# Shaping a nanobody against RlpA

The target is the probable endolytic peptidoglycan transglycosylase RlpA from bacteria.

Target sequence: MASGTCGASYYAEGRMTASGERFNPSAMTAAHKTLPLGSRVRVTNPRNGDSVTVRINDRGPYVGGRCLDLSRAAFAAIGDIGAGVMRVKYEVLAR

Starting nanobody, numbered sequentially along the chain: QWQLVESGGGLVQAGGSLRLSCTASGFTVSRNTMGWYRQTAGNEREWVAFITRRGTTNYADSVKGRFTISRDNAKNTVYLQMNSLKPEDTAVYYCATFDELPPLGEGDFGYWGQGTPVTVSS

Computed backbone of the complex, before any changes:
């Protein structure tokens, strides 16, 4: 629960997140199926060691092999936008 | 403490160029993802570009091919070279970092500079 690896992608458009916020692709946020909304998660790209901390404010993804959908900005901070997906390490941070 | 100071903004005609600078103190730019955001009145800050620790660069679609982010580690400085400027690039530009979780009262954004205004006239 506190850490793991999974596939991550990003989304750049949306309306309202599960937390009730307007989706902002420039904010450091992410969607997860089950983590509490408001959870802080450090997401690391193991290929280069870059990391970003995101706040969970939405639900999903519901596609096998992925557990995080990052905002466009969060993905761009640690990965290659052109790749569209990447394997990440994640760590749920203390509240 | 940690500080980011932007400079290089100003007034420029459409089609022109500017180079913005962001000098950091209190931390090392090469150990953090560094980036640029911009903001127009009444709107939220918009992501523009990032450079990661390893030097990977990413750009928002609206600036791709026109803007280049780079850094000079000896000067602890990040640059944004803006070419082929358009009136819609008019904004206050902010330097930012996101590799460490800041003390948060309000949002999940990293540390920010004071901003440097850029105006592109037609």
């Amino acid at each position: 629960m506190a850490s793991g690896t999974c596939g991550a992608s990003y989304y750049a458009e949306g309306r309202m997140t599960a937390s009730g916020e307007r989706f902002n692709p420039s904010a450091m946020t992410a969607a997860h199926k089950t983590l509490p909304l408001g959870s802080r998660v450090r997401v690391t790209n193991p290929r280069n060691g870059d990391s970003v901390t995101v706040r969970i404010n939405d639900r999903g993804p519901y596609v096998g092999g992925r557990c995080l959908d990052l905002s466009r900005a969060a993905f761009a901070a640690i990965g290659d936008i052109g790749a569209g997906v990447m394997r990440v390490k994640y760590e749920v941070l203390a509240r | 403490q940690w500080q980011l100071v932007e400079s290089g903004g100003g007034l420029v005609q459409a089609g022109g160029s500017l180079r913005l600078s962001c000098t950091a103190s209190g931390f090392t730019v090469s150990r953090n993802t560094m980036g640029w955001y911009r903001q127009t009145a009444g709107n939220e800050r918009e992501w523009v570009a990032f450079i990661t620790r390893r030097g990977t660069t990413n750009y928002a679609d609206s600036v791709k091919g026109r803007f280049t982010i780079s850094r000079d580690n000896a000067k602890n400085t990040v640059y944004l070279q803006m070419n082929s400027l358009k009136p819609e690039d008019t904004a206050v530009y902010y330097c930012a970092t996101f590799d460490e979780l800041p003390p948060l009262g309000e949002g999940d954004f990293g540390y920010w500079g004071q901003g440097t205004p850029v105006t592109v006239s037609s």

All structures and binding outcomes here are computed predictions, not laboratory measurements.

## The CDR loops and the target surface around Ala77

Design 1 changes the nanobody's Thr33 to Arg and Asp99 to Thr. Thr33 rests against target Ala77 and hydrogen-bonds to its backbone, while Asp99 grazes target Ser51. Is predicted binding tighter or looser than for the starting nanobody, our first template?

Result: Far looser. No reliable pose emerges. Arginine may be too long to replace a small hydrogen-bonding residue, though either mutation could be responsible.

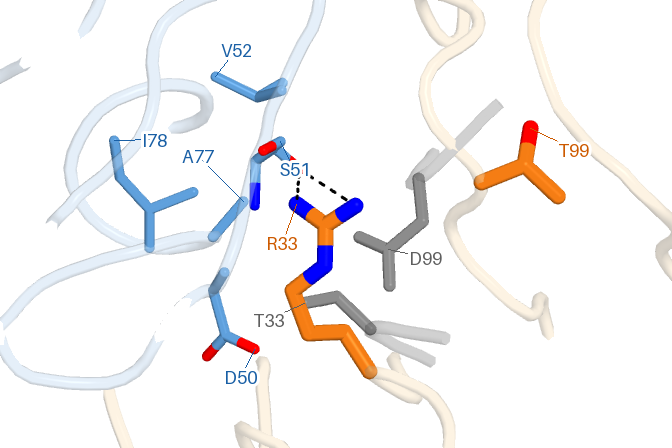
Thr33 to Arg and Asp99 to Thr near target Ser51 and Ala77, with old side chains gray, new ones orange and target residues blue. Only one of the repeated predictions is pictured each time, with dashes for its possible hydrogen bonds; the text follows the consensus of the predictions, so the two can differ.

Design 2 changes Thr33 to Ala and Phe50 to Val. The Phe50 ring, in CDR2, covers target Met28, Ala73, Ala76 and Ala77. What is the binding outcome?

Result: A large predicted reduction, with no dependable placement. Losing a hydroxyl and an aromatic ring together plausibly costs both a hydrogen bond and hydrophobic coverage of the target's alanine-rich helix.

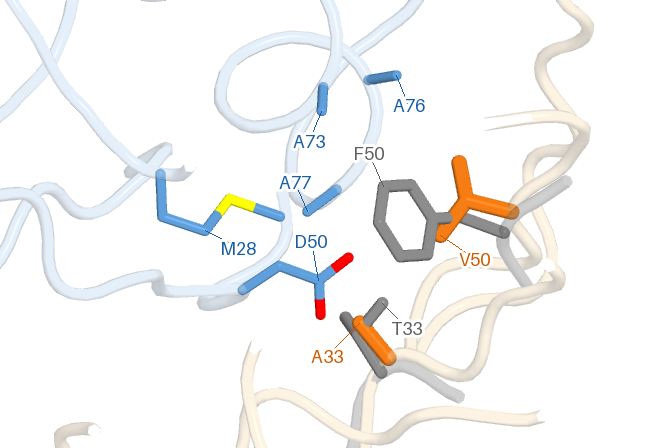
Phe50 to Val and Thr33 to Ala beside target Met28, Ala73, Ala76 and Ala77.

Design 3 changes Leu104 to Ile and Phe109 to Tyr in CDR3. Leu104 has no consistent partner, and Phe109 leans on target Ala27. True or false: these mutations favor binding?

Result: False; predicted binding is about the same, so the template stays. Tyr109 loses its contact, while Ile104 brushes target Arg40 and Arg95 and binder Pro102 meets target Thr53. The gains and loss may cancel.

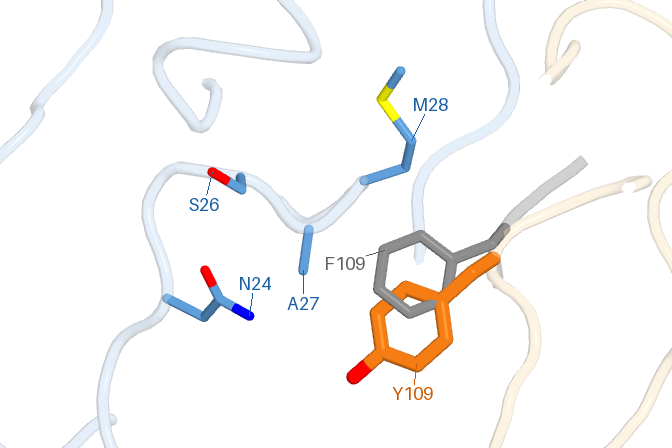
Phe109 to Tyr near target Ala27 and Met28.

Design 4 changes Thr33 to Phe and Asn58 to Phe. Asn58 hydrogen-bonds to the target backbone at Ala76, Gly79 and Ile81. Is this an improvement over the template?

Result: No, it is a large predicted step backward, and the pose is uncertain. Phenylalanine cannot supply the side-chain hydrogen bonds of either original residue, which likely matters here.

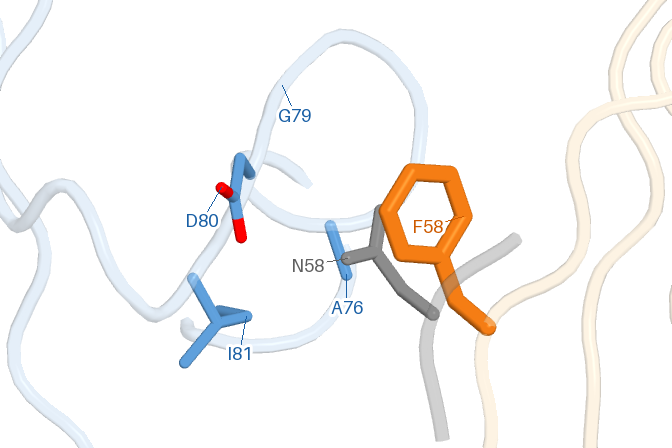
Asn58 to Phe beside target Ala76, Gly79 and Ile81.

Design 5 changes Arg53 to Ala and Asn58 to Gln. Arg53 lies against target Asp50 and bonds to it through its own backbone. Has binding improved?

Result: No, predicted binding declines, leaving no trustworthy pose. Glutamine keeps the amide of Asn58 but may hold it too far out, and trimming Arg53 could also contribute.

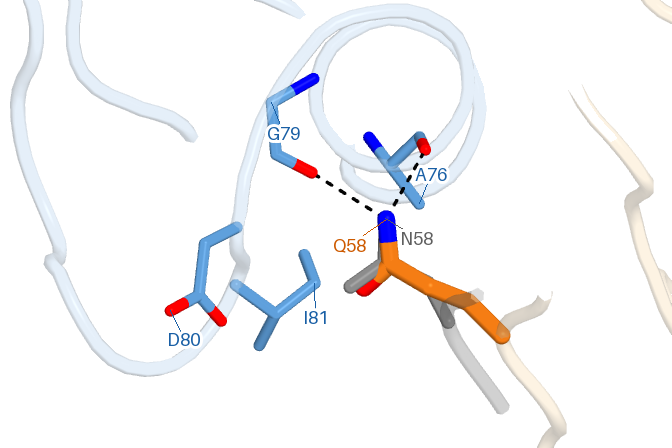
Asn58 to Gln near target Ala76, Gly79 and Ile81.

Design 6 changes Phe50 to Tyr, on the target helix, and Pro102 to Gln, where the template makes no stable contact. How does engagement change?

Result: Modelled engagement weakens sharply. The nanobody cannot be placed with confidence. An added hydroxyl may suit the nonpolar patch poorly, or losing proline may loosen CDR3.

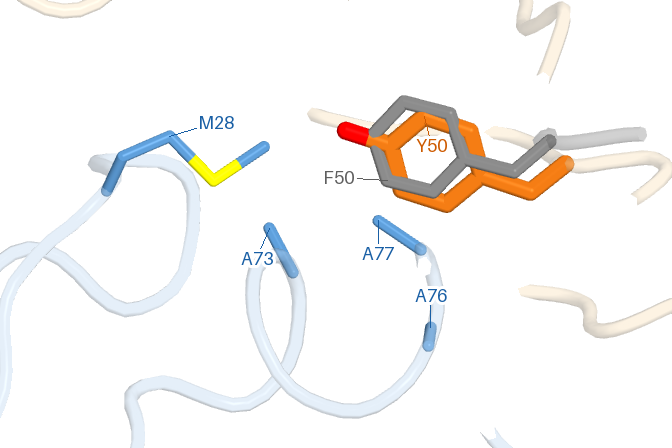
Phe50 to Tyr beside target Met28, Ala73, Ala76 and Ala77.

Design 7 changes Thr33 to Trp and Asn58 to Arg. Both original residues bond to the target backbone around the helix's end. Is binding tighter or looser?

Result: Much looser in the prediction, again without a reliable pose. These bulky replacements probably cannot reproduce the close fit of short polar side chains.

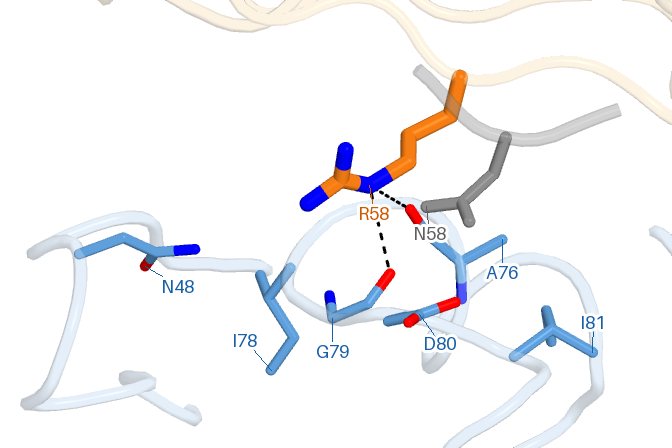
Asn58 to Arg near target Ala76, Gly79, Asp80 and Ile81.

## The target's strands and the Met28 patch

Design 8 changes Leu101 to Tyr and Gly110 to Ile. Leu101 only skims target Thr53, and Gly110 has no regular partner. What happens to binding?

Result: A predicted improvement, and this becomes the template. Tyr101 lies against target Arg42 and hydrogen-bonds to it, while Ile110 adds nonpolar contact with target Met28. Binder Phe98 also gains target Val52 and Ala77, and binder Glu100 gains target Ser51. Either mutation, or both, could explain the benefit.

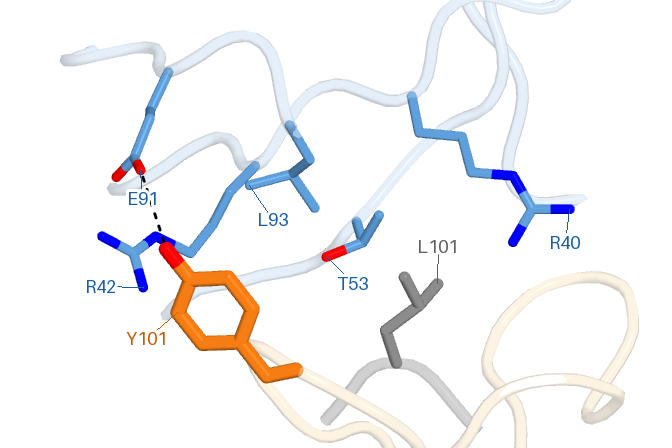
Leu101 to Tyr near target Arg40, Arg42 and Thr53.

Design 9 pairs Phe50 to Tyr, on the nonpolar patch, with Glu100 to His. Glu100 touches target Ser51, and its backbone bonds to target Thr53. True or false: this pair favors binding?

Result: False; it strongly disfavors predicted binding. Tyr50 keeps the same neighbors, His100 bonds to the target's Ser51 backbone instead of Thr53, and binder Arg53 loses its backbone bond to target Asp50. Both Tyr50 designs fare badly, suggesting an unwelcome hydroxyl, although neither isolates it.

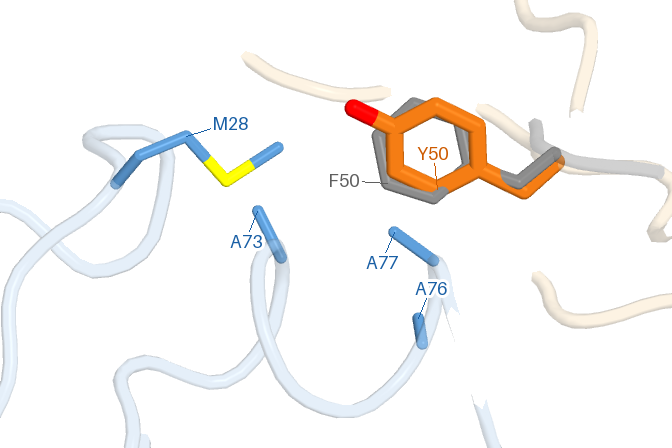
Phe50 to Tyr with target Met28, Ala73, Ala76 and Ala77.

Design 10 changes Phe50 to His and Tyr59 to Phe. Phe50 spans the target's helix and Met28, while Tyr59 just reaches target Arg72. Is this an improvement?

Result: No, it is a predicted step backward. His50 bonds to the target's Ala77 backbone but loses Met28, and Phe59 has no lasting contact. Binder Tyr37 releases target Ser26, and Tyr101 loses its hydrogen bond to target Arg42. A polar ring seems a poorer match for this patch.

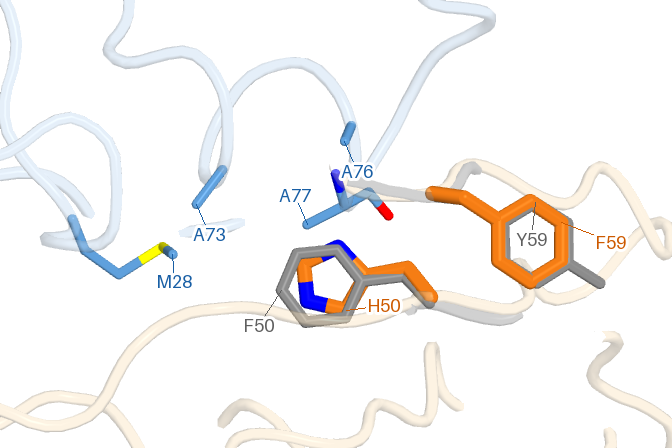
Phe50 to His and Tyr59 to Phe with target Met28, Ala73, Ala76 and Ala77.

## CDR3 along target Ser51 to Thr53

Design 11 changes only Phe98 to Ala. The ring contacts target Met28, Val52 and Ala77. Has binding improved?

Result: Yes, predicted binding improves, making this the template. Ala98 only grazes target Ser51, Val52 and Ala77, and Tyr101 loses its hydrogen bond to target Arg42, but binder Phe109 now reaches target Met28. Removing bulk may let the loop settle more comfortably.

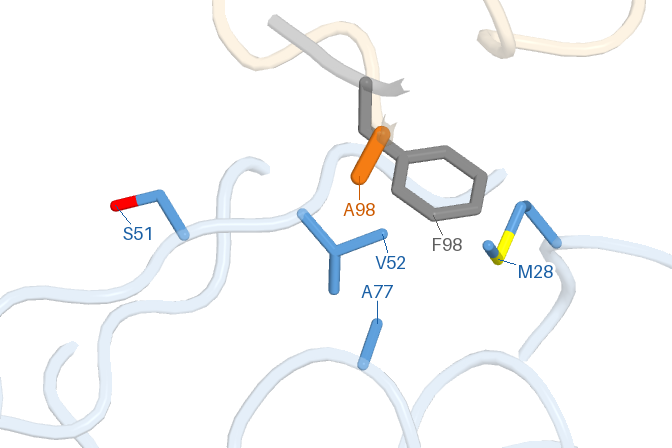
Phe98 to Ala among target Met28, Ser51, Val52 and Ala77.

Design 12 changes Asn32 to Arg and Asp99 to Ser. Asn32 has no consistent partner, and Asp99 brushes target Thr53. How does engagement change?

Result: Predicted engagement is essentially unchanged, and the template stays. Arg32 finds no partner either. Ser99 forms a backbone-to-backbone bond with target Thr53, perhaps offset as binder Pro102 and Pro103 lose their bonds to target Arg40 and binder Thr52 leaves target Ile78.

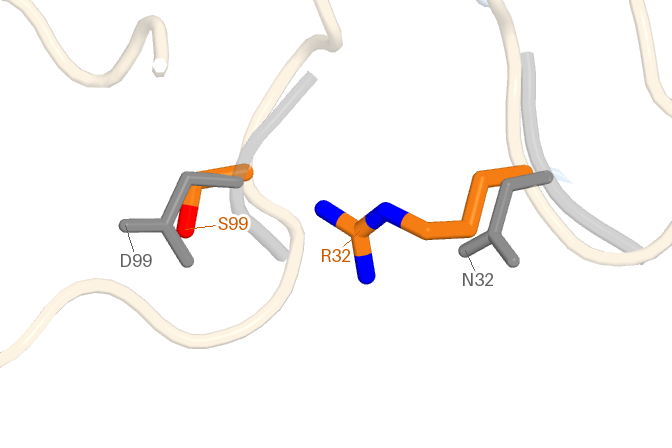
Asp99 to Ser and Asn32 to Arg, with no target residue close enough to draw.

Design 13 changes Glu100 to Pro. Glu100 still sits against target Ser51 with its backbone bonded to target Thr53. Is binding tighter or looser?

Result: Looser, as modelled. Pro100 keeps neither contact, and its neighbors Tyr101 and Pro102 lose interactions with target Arg42 and Arg40, respectively. Binder Asp99 picks up target Ser51 and a salt bridge to target Arg42, apparently too little compensation. Proline restricts the backbone and lacks an amide hydrogen, so it probably disrupts pairing with the strand.

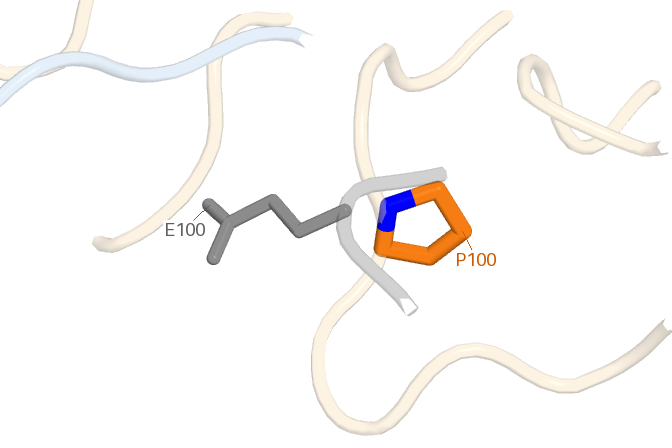
Glu100 to Pro, with the old binder overlaid on the new pose and no target residue within drawing range.

Design 14 changes Ala98 to Thr. Ala98 lightly touches target Ser51, Val52 and Ala77. What is the binding outcome?

Result: No meaningful predicted shift, so alanine stays. Thr98 sits against target Val52, while binder Thr52 loses target Ile78. The position appears to accept either small side chain.

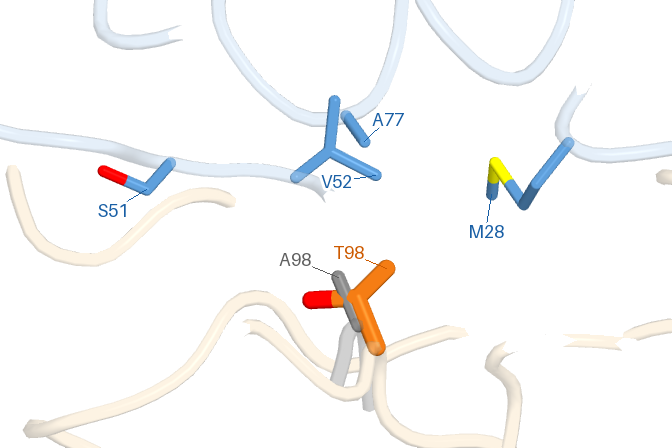
Ala98 to Thr near target Met28, Ser51, Val52 and Ala77.

## Loop contacts near target Asp50 and Met28

Design 15 changes Thr33 to Ser and Arg54 to Thr. Thr33 bonds to the target's Ala77 backbone, and Arg54 rests on target Asn48. True or false: these mutations favor binding?

Result: True, according to the prediction, and both carry forward. Ser33 retains the Ala77 bond and adds one from its backbone to target Asp50, while Thr54 still meets Asn48. Keeping the hydroxyl while shedding a methyl may allow a closer fit, though Thr54 could deserve the credit too.

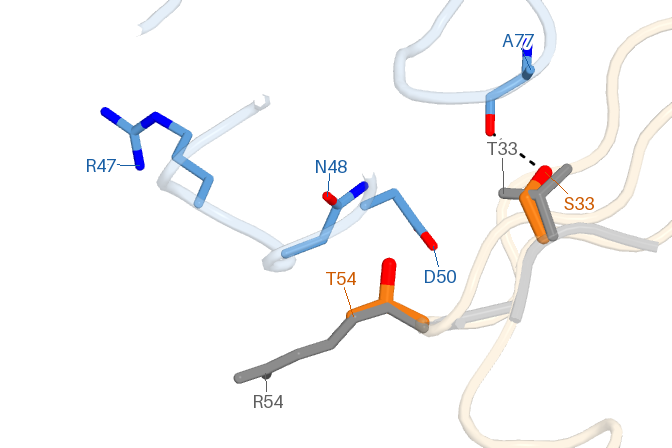
Thr33 to Ser and Arg54 to Thr near target Asn48, Asp50 and Ala77.

Design 16 changes Glu100 to Gly and Ile110 to Gly. Glu100 now makes backbone bonds to target Arg42 and Thr53 and touches target Ser51, while Ile110 covers target Met28. Is this an improvement?

Result: No, it is a large predicted step backward. Neither glycine holds a contact, and binder Ala98, Tyr101 and Pro102 lose interactions with target Val52, Arg42 and Arg40, respectively. Lost packing and added flexibility probably unsettle CDR3.

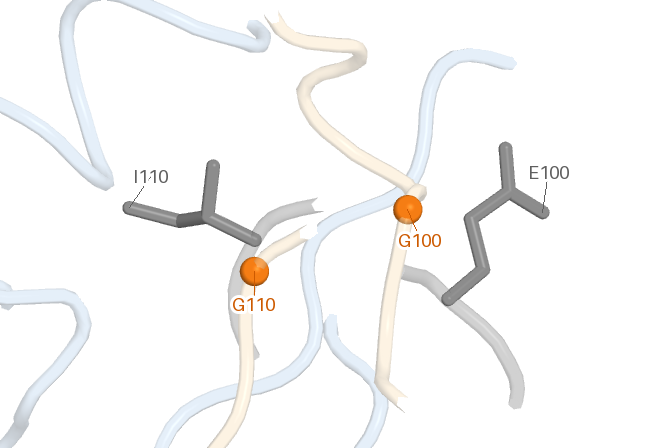
Glu100 to Gly and Ile110 to Gly, with the old binder overlaid on the new pose and no target residue near enough to show.

## The whole interface

The best overall is design 15, with a confidently modelled interface and far better predicted binding than the start. It carries Thr33 to Ser, Arg54 to Thr, Phe98 to Ala, Leu101 to Tyr and Gly110 to Ile.

Final sequence: QWQLVESGGGLVQAGGSLRLSCTASGFTVSRNSMGWYRQTAGNEREWVAFITRTGTTNYADSVKGRFTISRDNAKNTVYLQMNSLKPEDTAVYYCATADEYPPLGEGDFIYWGQGTPVTVSS

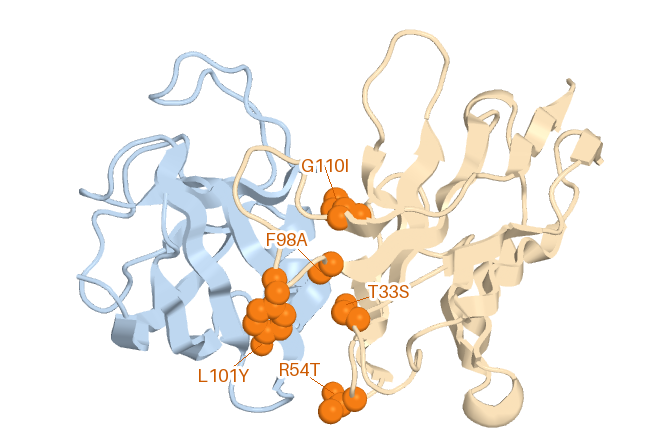
The final complex, with the target pale blue, the binder pale orange and mutated side chains as orange spheres.

Around the target helix, the predictions favor a nonpolar ring at binder position 50 and short polar side chains that bond to backbone, Ser33 and Asn58. Framework residues add support, though none is varied here: Tyr37 and Trp47 hold target Ser26, Glu44 bonds to target Asn24, and Asp61 pairs with target Arg72.

Along the strands, they favor a small residue at binder position 98, backbone hydrogen bonds from Glu100, Tyr101 against target Arg42, and hydrophobic Phe109 and Ile110 over target Met28.

They disfavor proline at 100 and, on the less certain evidence of paired mutations, glycine or histidine there, bulky or hydroxyl-free residues at 33, larger residues at 58, and smaller or more polar replacements for Phe50.